# Designing a minibinder for an FDX-ACB domain

The target is an FDX-ACB domain-containing protein from the Bacteroidota/Chlorobiota group.

Target sequence: MSDTILSLSDTLNHRTVFKPFSNFPPVLRDLSILVDSSLKQGDIMDTILSVNTGKLLKKVSLYDIYEPKNEGSKKSYTYSLEYRADDRTLTNEEINKLQDKIVAELQKKLKAELRK

Starting binder: SEEERKLALKYYKKYRDIDIIEYAKIQGPQGPPLPFVNPEEYVKYMKKNEPKYEALLKKREEEKKKNQ

All structures and binding changes described here are computed predictions, not experimental observations.

## The second helix and its flanking loops

What happens with valine in place of binder Ile21 and histidine in place of Ala24?

Prediction: The variant ranks better and becomes the template. In the second helix, Val21 keeps isoleucine's contact with target Ile65 but lets go of Lys75. Alanine only rested against target Leu62, whereas histidine hydrogen-bonds to its backbone and also reaches Tyr63 and Ile65, plausibly explaining the pair's gain.

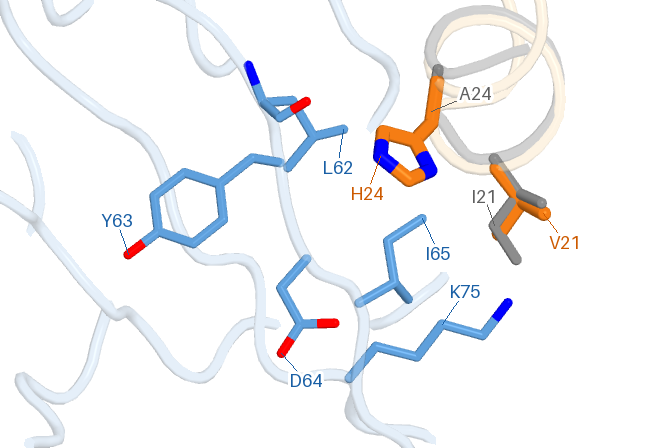
Binder Val21 and His24 near target Leu62, Tyr63 and Ile65, with old side chains gray, new ones orange and target residues blue. Here and below, any dashes link polar atoms that lie close in one sampled model; only those that persist from model to model count as bonds in the text.

How do glutamate in place of binder Asp17 and methionine in place of Leu34 fare?

Prediction: The pair is predicted to be harmless but no help, so the template stays. Met34 retains leucine's loop contacts, adding target Met45 and a backbone hydrogen bond to Lys58. Where Asp17 grazed target Lys40, Glu17 approaches the like-charged Asp43, perhaps cancelling any benefit.

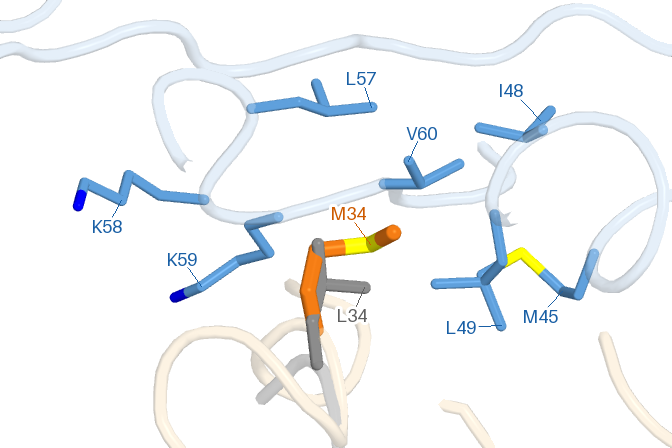
Methionine at binder position 34, near target Met45, Leu49 and Lys58.

What about asparagine in place of binder Asp17 and glutamate in place of Ile18?

Prediction: Predicted binding is far weaker. These loop residues still skim target Lys40 and bond backbone to backbone with Gln41, respectively, so the contacts leave the drop unexplained.

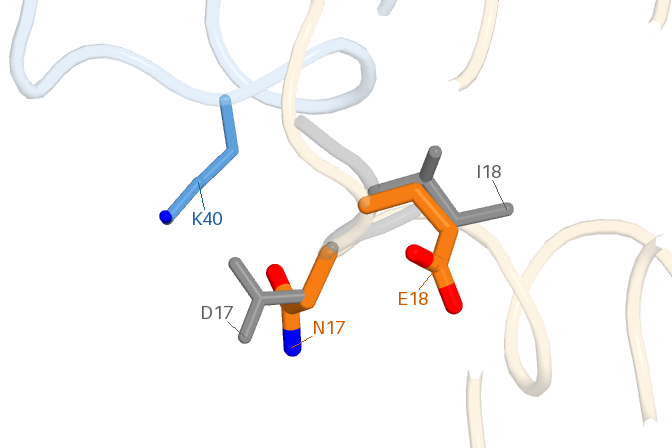
Binder Asn17 and Glu18, with target Lys40.

What follows from tryptophan in place of both binder Arg16 and Ile20?

Prediction: The variant ranks far worse, with no reliable binding arrangement. Arg16, in the loop, formed salt bridges with target Asp43 and Asp46, while Ile20, in the second helix, nestled against Leu39, Lys40, Gln41, Ile44 and Tyr77. Lost charge pairing or excess bulk could be responsible.

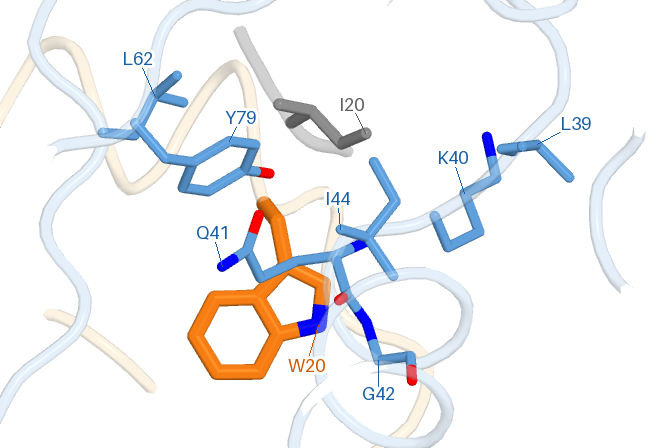
Binder Trp20, laid onto the earlier design's pose, near target Leu39, Gln41 and Ile44.

And aspartate in place of binder Ile20, with phenylalanine in place of Gln27?

Prediction: This comes out far behind in the prediction, and its placement is uncertain. Aspartate would bring charge to a partly hydrophobic patch, and phenylalanine's ring cannot reproduce the hydrogen bond from Gln27, further along the helix, to target Leu62's backbone.

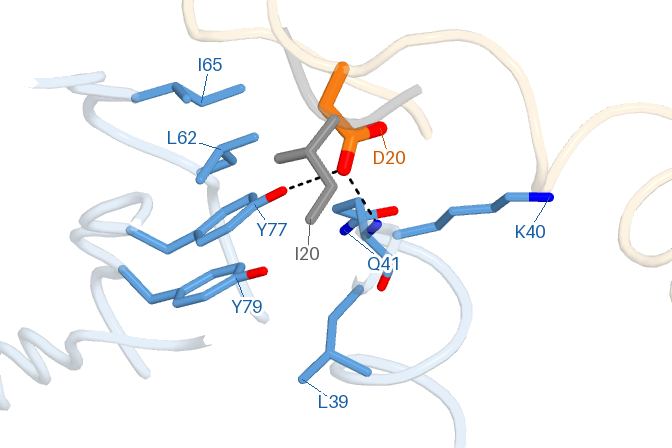
Aspartate at binder position 20, near target Leu39, Lys40 and Tyr77.

## Along the target's helix and strands

How does the binder respond to valine in place of Tyr12 and tryptophan in place of Val37?

Prediction: The substitutions are predicted to impair binding greatly. From the first helix, Tyr12 lay against target Met45, Asp46 and Leu49 and hydrogen-bonded to Asp46. The shorter valine holds none of these, and binder Arg16 loses a bond to target Gly42. Loop position 37 hardly meets the target either way, making tyrosine's removal the likelier cause.

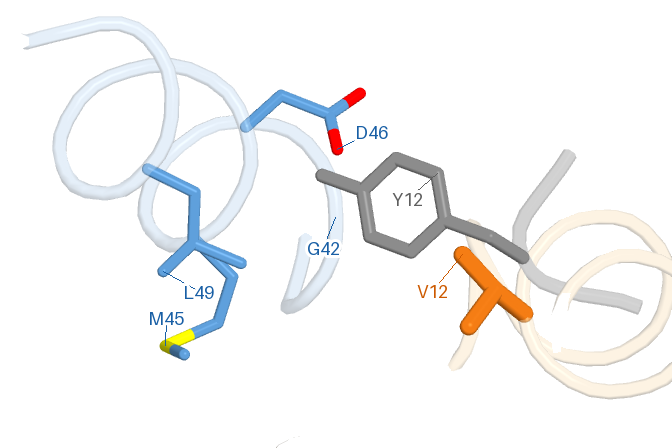
Valine at binder position 12, facing target Met45, Asp46 and Leu49.

What comes of tryptophan in place of binder Val21 and glutamine in place of Arg60?

Prediction: The variant ranks worse. Despite its size, Trp21 touches only target Ile65, as valine did. In the third helix, Gln60 removes a like-charge pairing with target Lys40 but also gives up arginine's packing there. Either substitution could carry the cost.

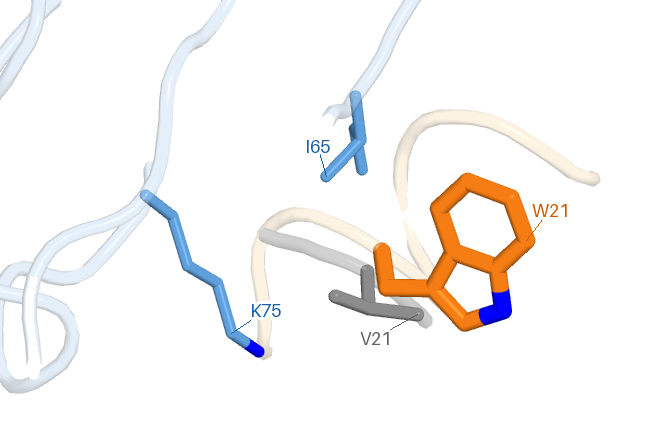
Tryptophan at binder position 21, beside target Ile65 and Lys75.

What is the effect of proline in place of binder Ile20 and asparagine in place of Leu34?

Prediction: Predicted binding is much stronger, and this becomes the template. Pro20 keeps target Lys40, Gln41 and Tyr77 while releasing Leu39 and Ile44; its rigid ring may suit the start of a helix. Asn34 trades most of leucine's packing for hydrogen bonds to the backbones of target Leu57 and Lys58. Binder His24 also gains a bond to target Tyr63's backbone. Polar pairing may matter more than broad packing here, though neither substitution is tested alone.

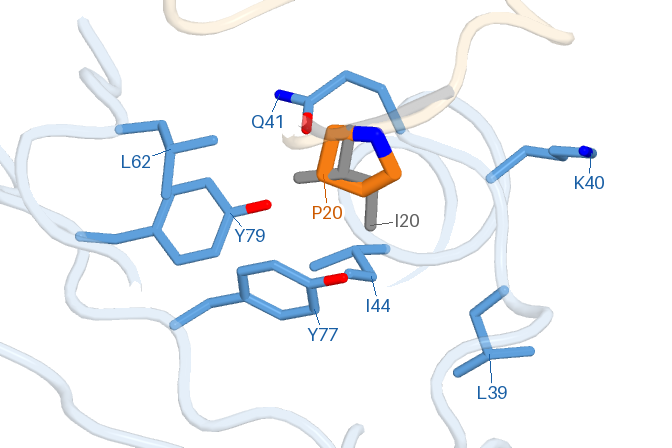
Proline at binder position 20, near target Lys40, Gln41 and Tyr77.

Where do lysine in place of binder Arg16 and methionine in place of Val37 lead?

Prediction: The variant ranks far worse. Lysine keeps the salt bridge to target Asp46 but loses Asp43, suggesting that arginine's broad, forked tip spans the two acids better. Met37 leans on target Lys55 just as valine now does, while binder Tyr12 slips off target Leu49.

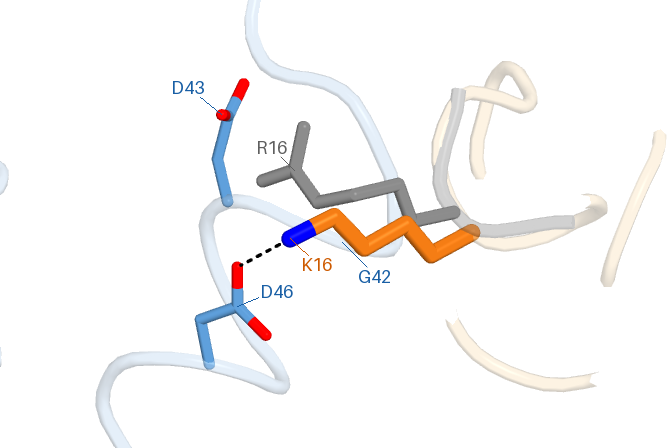
Lysine at binder position 16, near target Gly42, Asp43 and Asp46.

## The target's strand backbone

How do phenylalanine in place of binder His24 and tyrosine in place of Asn34 compare with the template?

Prediction: They come out well behind in the prediction. Phe24 preserves histidine's packing but cannot hydrogen-bond to target Leu62 and Tyr63. Tyr34 reaches target Met45 and Leu49, bonding to the latter's backbone, yet forfeits the bonds to Leu57 and Lys58. The added packing apparently cannot compensate.

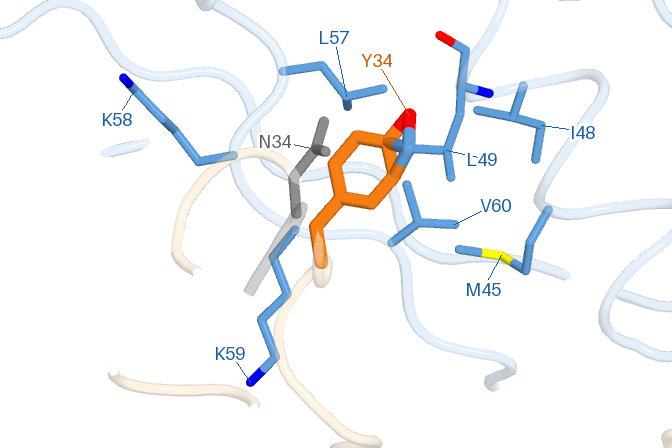
Tyrosine at binder position 34, among target Met45, Leu49, Leu57 and Lys58.

What about asparagine in place of binder His24 and phenylalanine in place of Gln27?

Prediction: The pair is predicted to be very harmful. Asn24 only brushes the target strand that histidine gripped, and Phe27 loses glutamine's hold on target Ser61 and Leu62. Binder residues 18, 20 and 21 shed contacts too. Polarity alone seems insufficient at position 24.

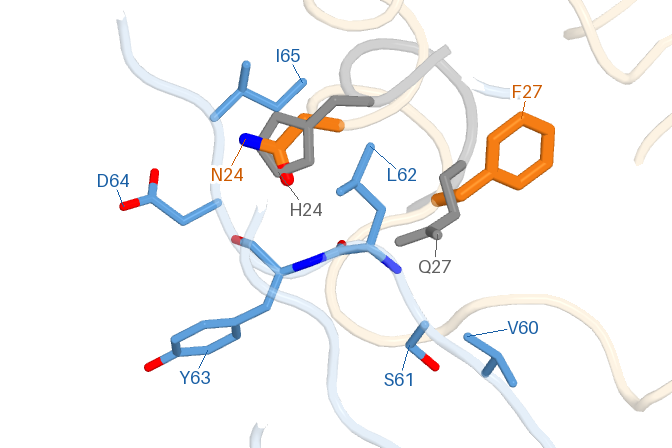
Binder Asn24 and Phe27 along the target stretch from Val60 to Ile65.

What happens with serine in place of binder Gln27 and valine in place of Asn34?

Prediction: Predicted binding weakens sharply. Serine, probably too short, makes no lasting contact where glutamine reached target Ser61 and Leu62. Val34 sits against target Leu49, Lys58 and Lys59 without asparagine's hydrogen bonds, and binder His24 loses its bond to target Tyr63.

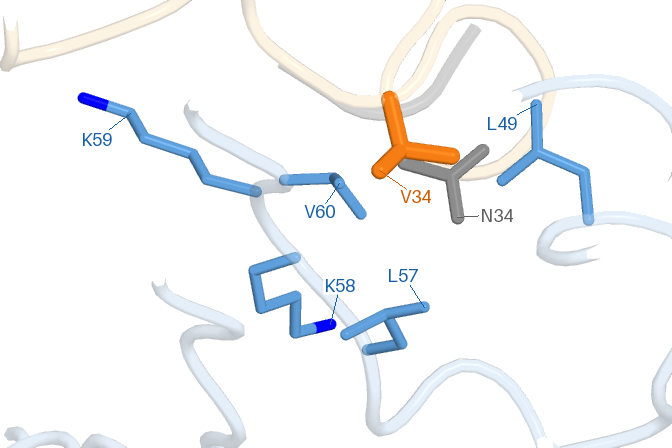
Valine at binder position 34, near target Leu49, Lys58 and Lys59.

And threonine in place of binder Arg16, again with valine in place of Asn34?

Prediction: The variant ranks far worse and yields no dependable complex. Threonine lacks the charge to pair with target Asp43 and Asp46, and valine's side chain cannot hydrogen-bond to Leu57, so two anchors may be weakened at once.

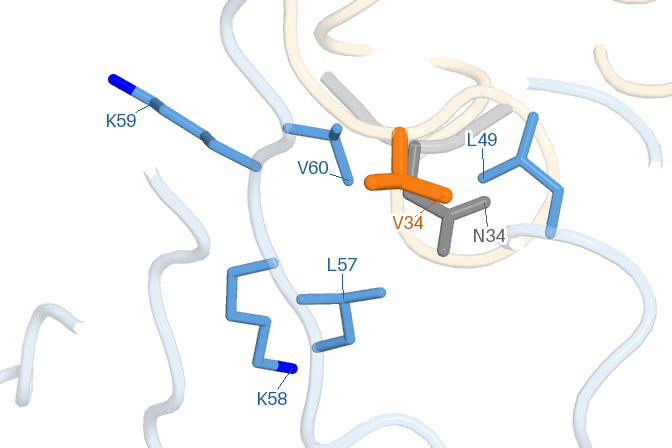
Valine at binder position 34, with target Leu57 and Lys58.

How about phenylalanine in place of binder His24 and aspartate in place of Asn34?

Prediction: These are predicted to impair binding severely, leaving the binder's position unresolved. Aspartate resembles asparagine in shape, but neither its side chain nor phenylalanine's can donate a hydrogen bond, which the target backbone at Leu57 and Leu62 probably needs.

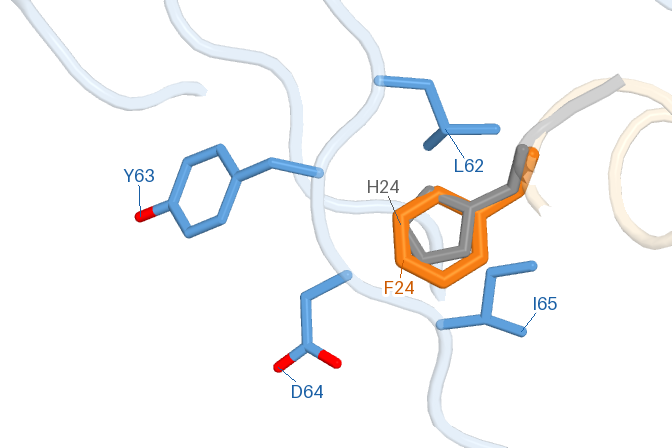
Phenylalanine at binder position 24, near target Leu62, Tyr63 and Ile65.

## The first helix and the turns beside the second

What do isoleucine in place of binder Glu4 and glycine in place of Gln30 do?

Prediction: The variant comes out ahead in the prediction and becomes the template. Position 4, in the first helix, has no stable target contact before or after. Gly30 surrenders a hydrogen bond to target Lys59, while binder Gln27 gains one to target Ser61 and binder Gly31 loses one. Glycine may ease the loop's turn, but the contacts give no clear explanation.

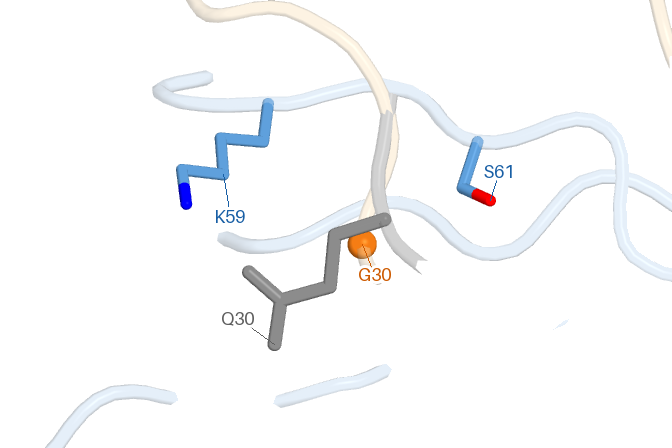
Glycine at binder position 30, near target Lys59 and Ser61.

What follows from aspartate in place of binder Tyr12 and phenylalanine in place of Pro20?

Prediction: The variant ranks far worse. Asp12 replaces tyrosine's packing and hydrogen bonds with a negative charge near target Asp46, a likely repulsion. Phe20 adds contacts with target Leu39, Ile44 and Leu62, but binder Arg16 loses its salt bridge to target Asp43, and residues 18 and 21 also lose contacts.

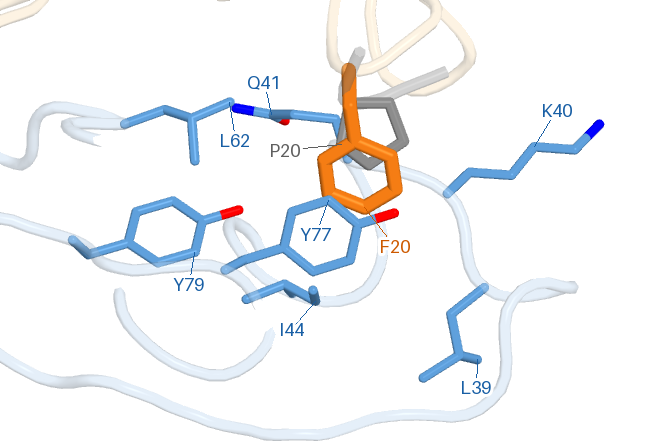
Phenylalanine at binder position 20, among target Leu39, Ile44, Leu62 and Tyr77.

## What the target wants from a binder

The best design carries Ile4, Pro20, Val21, His24, Gly30 and Asn34. It ranks far better than the start, with a confidently predicted interface.

Final binder: SEEIRKLALKYYKKYRDIDPVEYHKIQGPGGPPNPFVNPEEYVKYMKKNEPKYEALLKKREEEKKKNQ

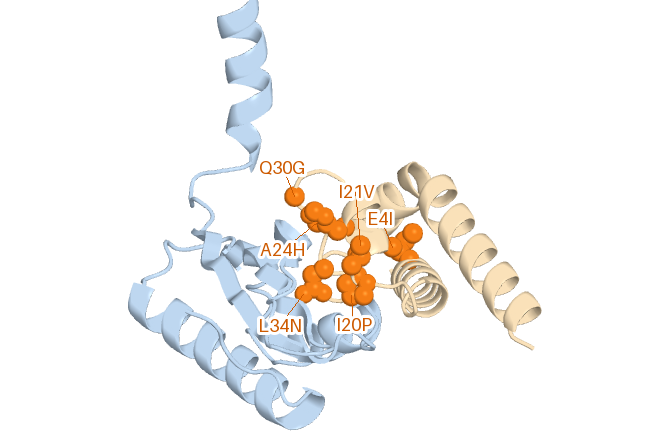
The final complex, with the target pale blue, the binder pale orange and side chains that differ from the start as orange spheres.

Because substitutions come in pairs, the lessons for single positions are inferences. At the target's helix, the predictions favor binder Tyr12, which combines packing with hydrogen bonding, and Arg16, which bridges target Asp43 and Asp46. Along the target's strands, they favor hydrogen-bond donors of suitable reach: binder His24 and Gln27 for target Ser61 to Tyr63, and binder Asn34 for target Leu57 and Lys58. Compact nonpolar residues suit binder positions 20 and 21, and glycine fits at 30.

The predictions argue against bulky rings at 20 and 21, acids at 12 and 20, shorter side chains at 16 and 27, and trading hydrogen bonds to the target's backbone for hydrophobic contact.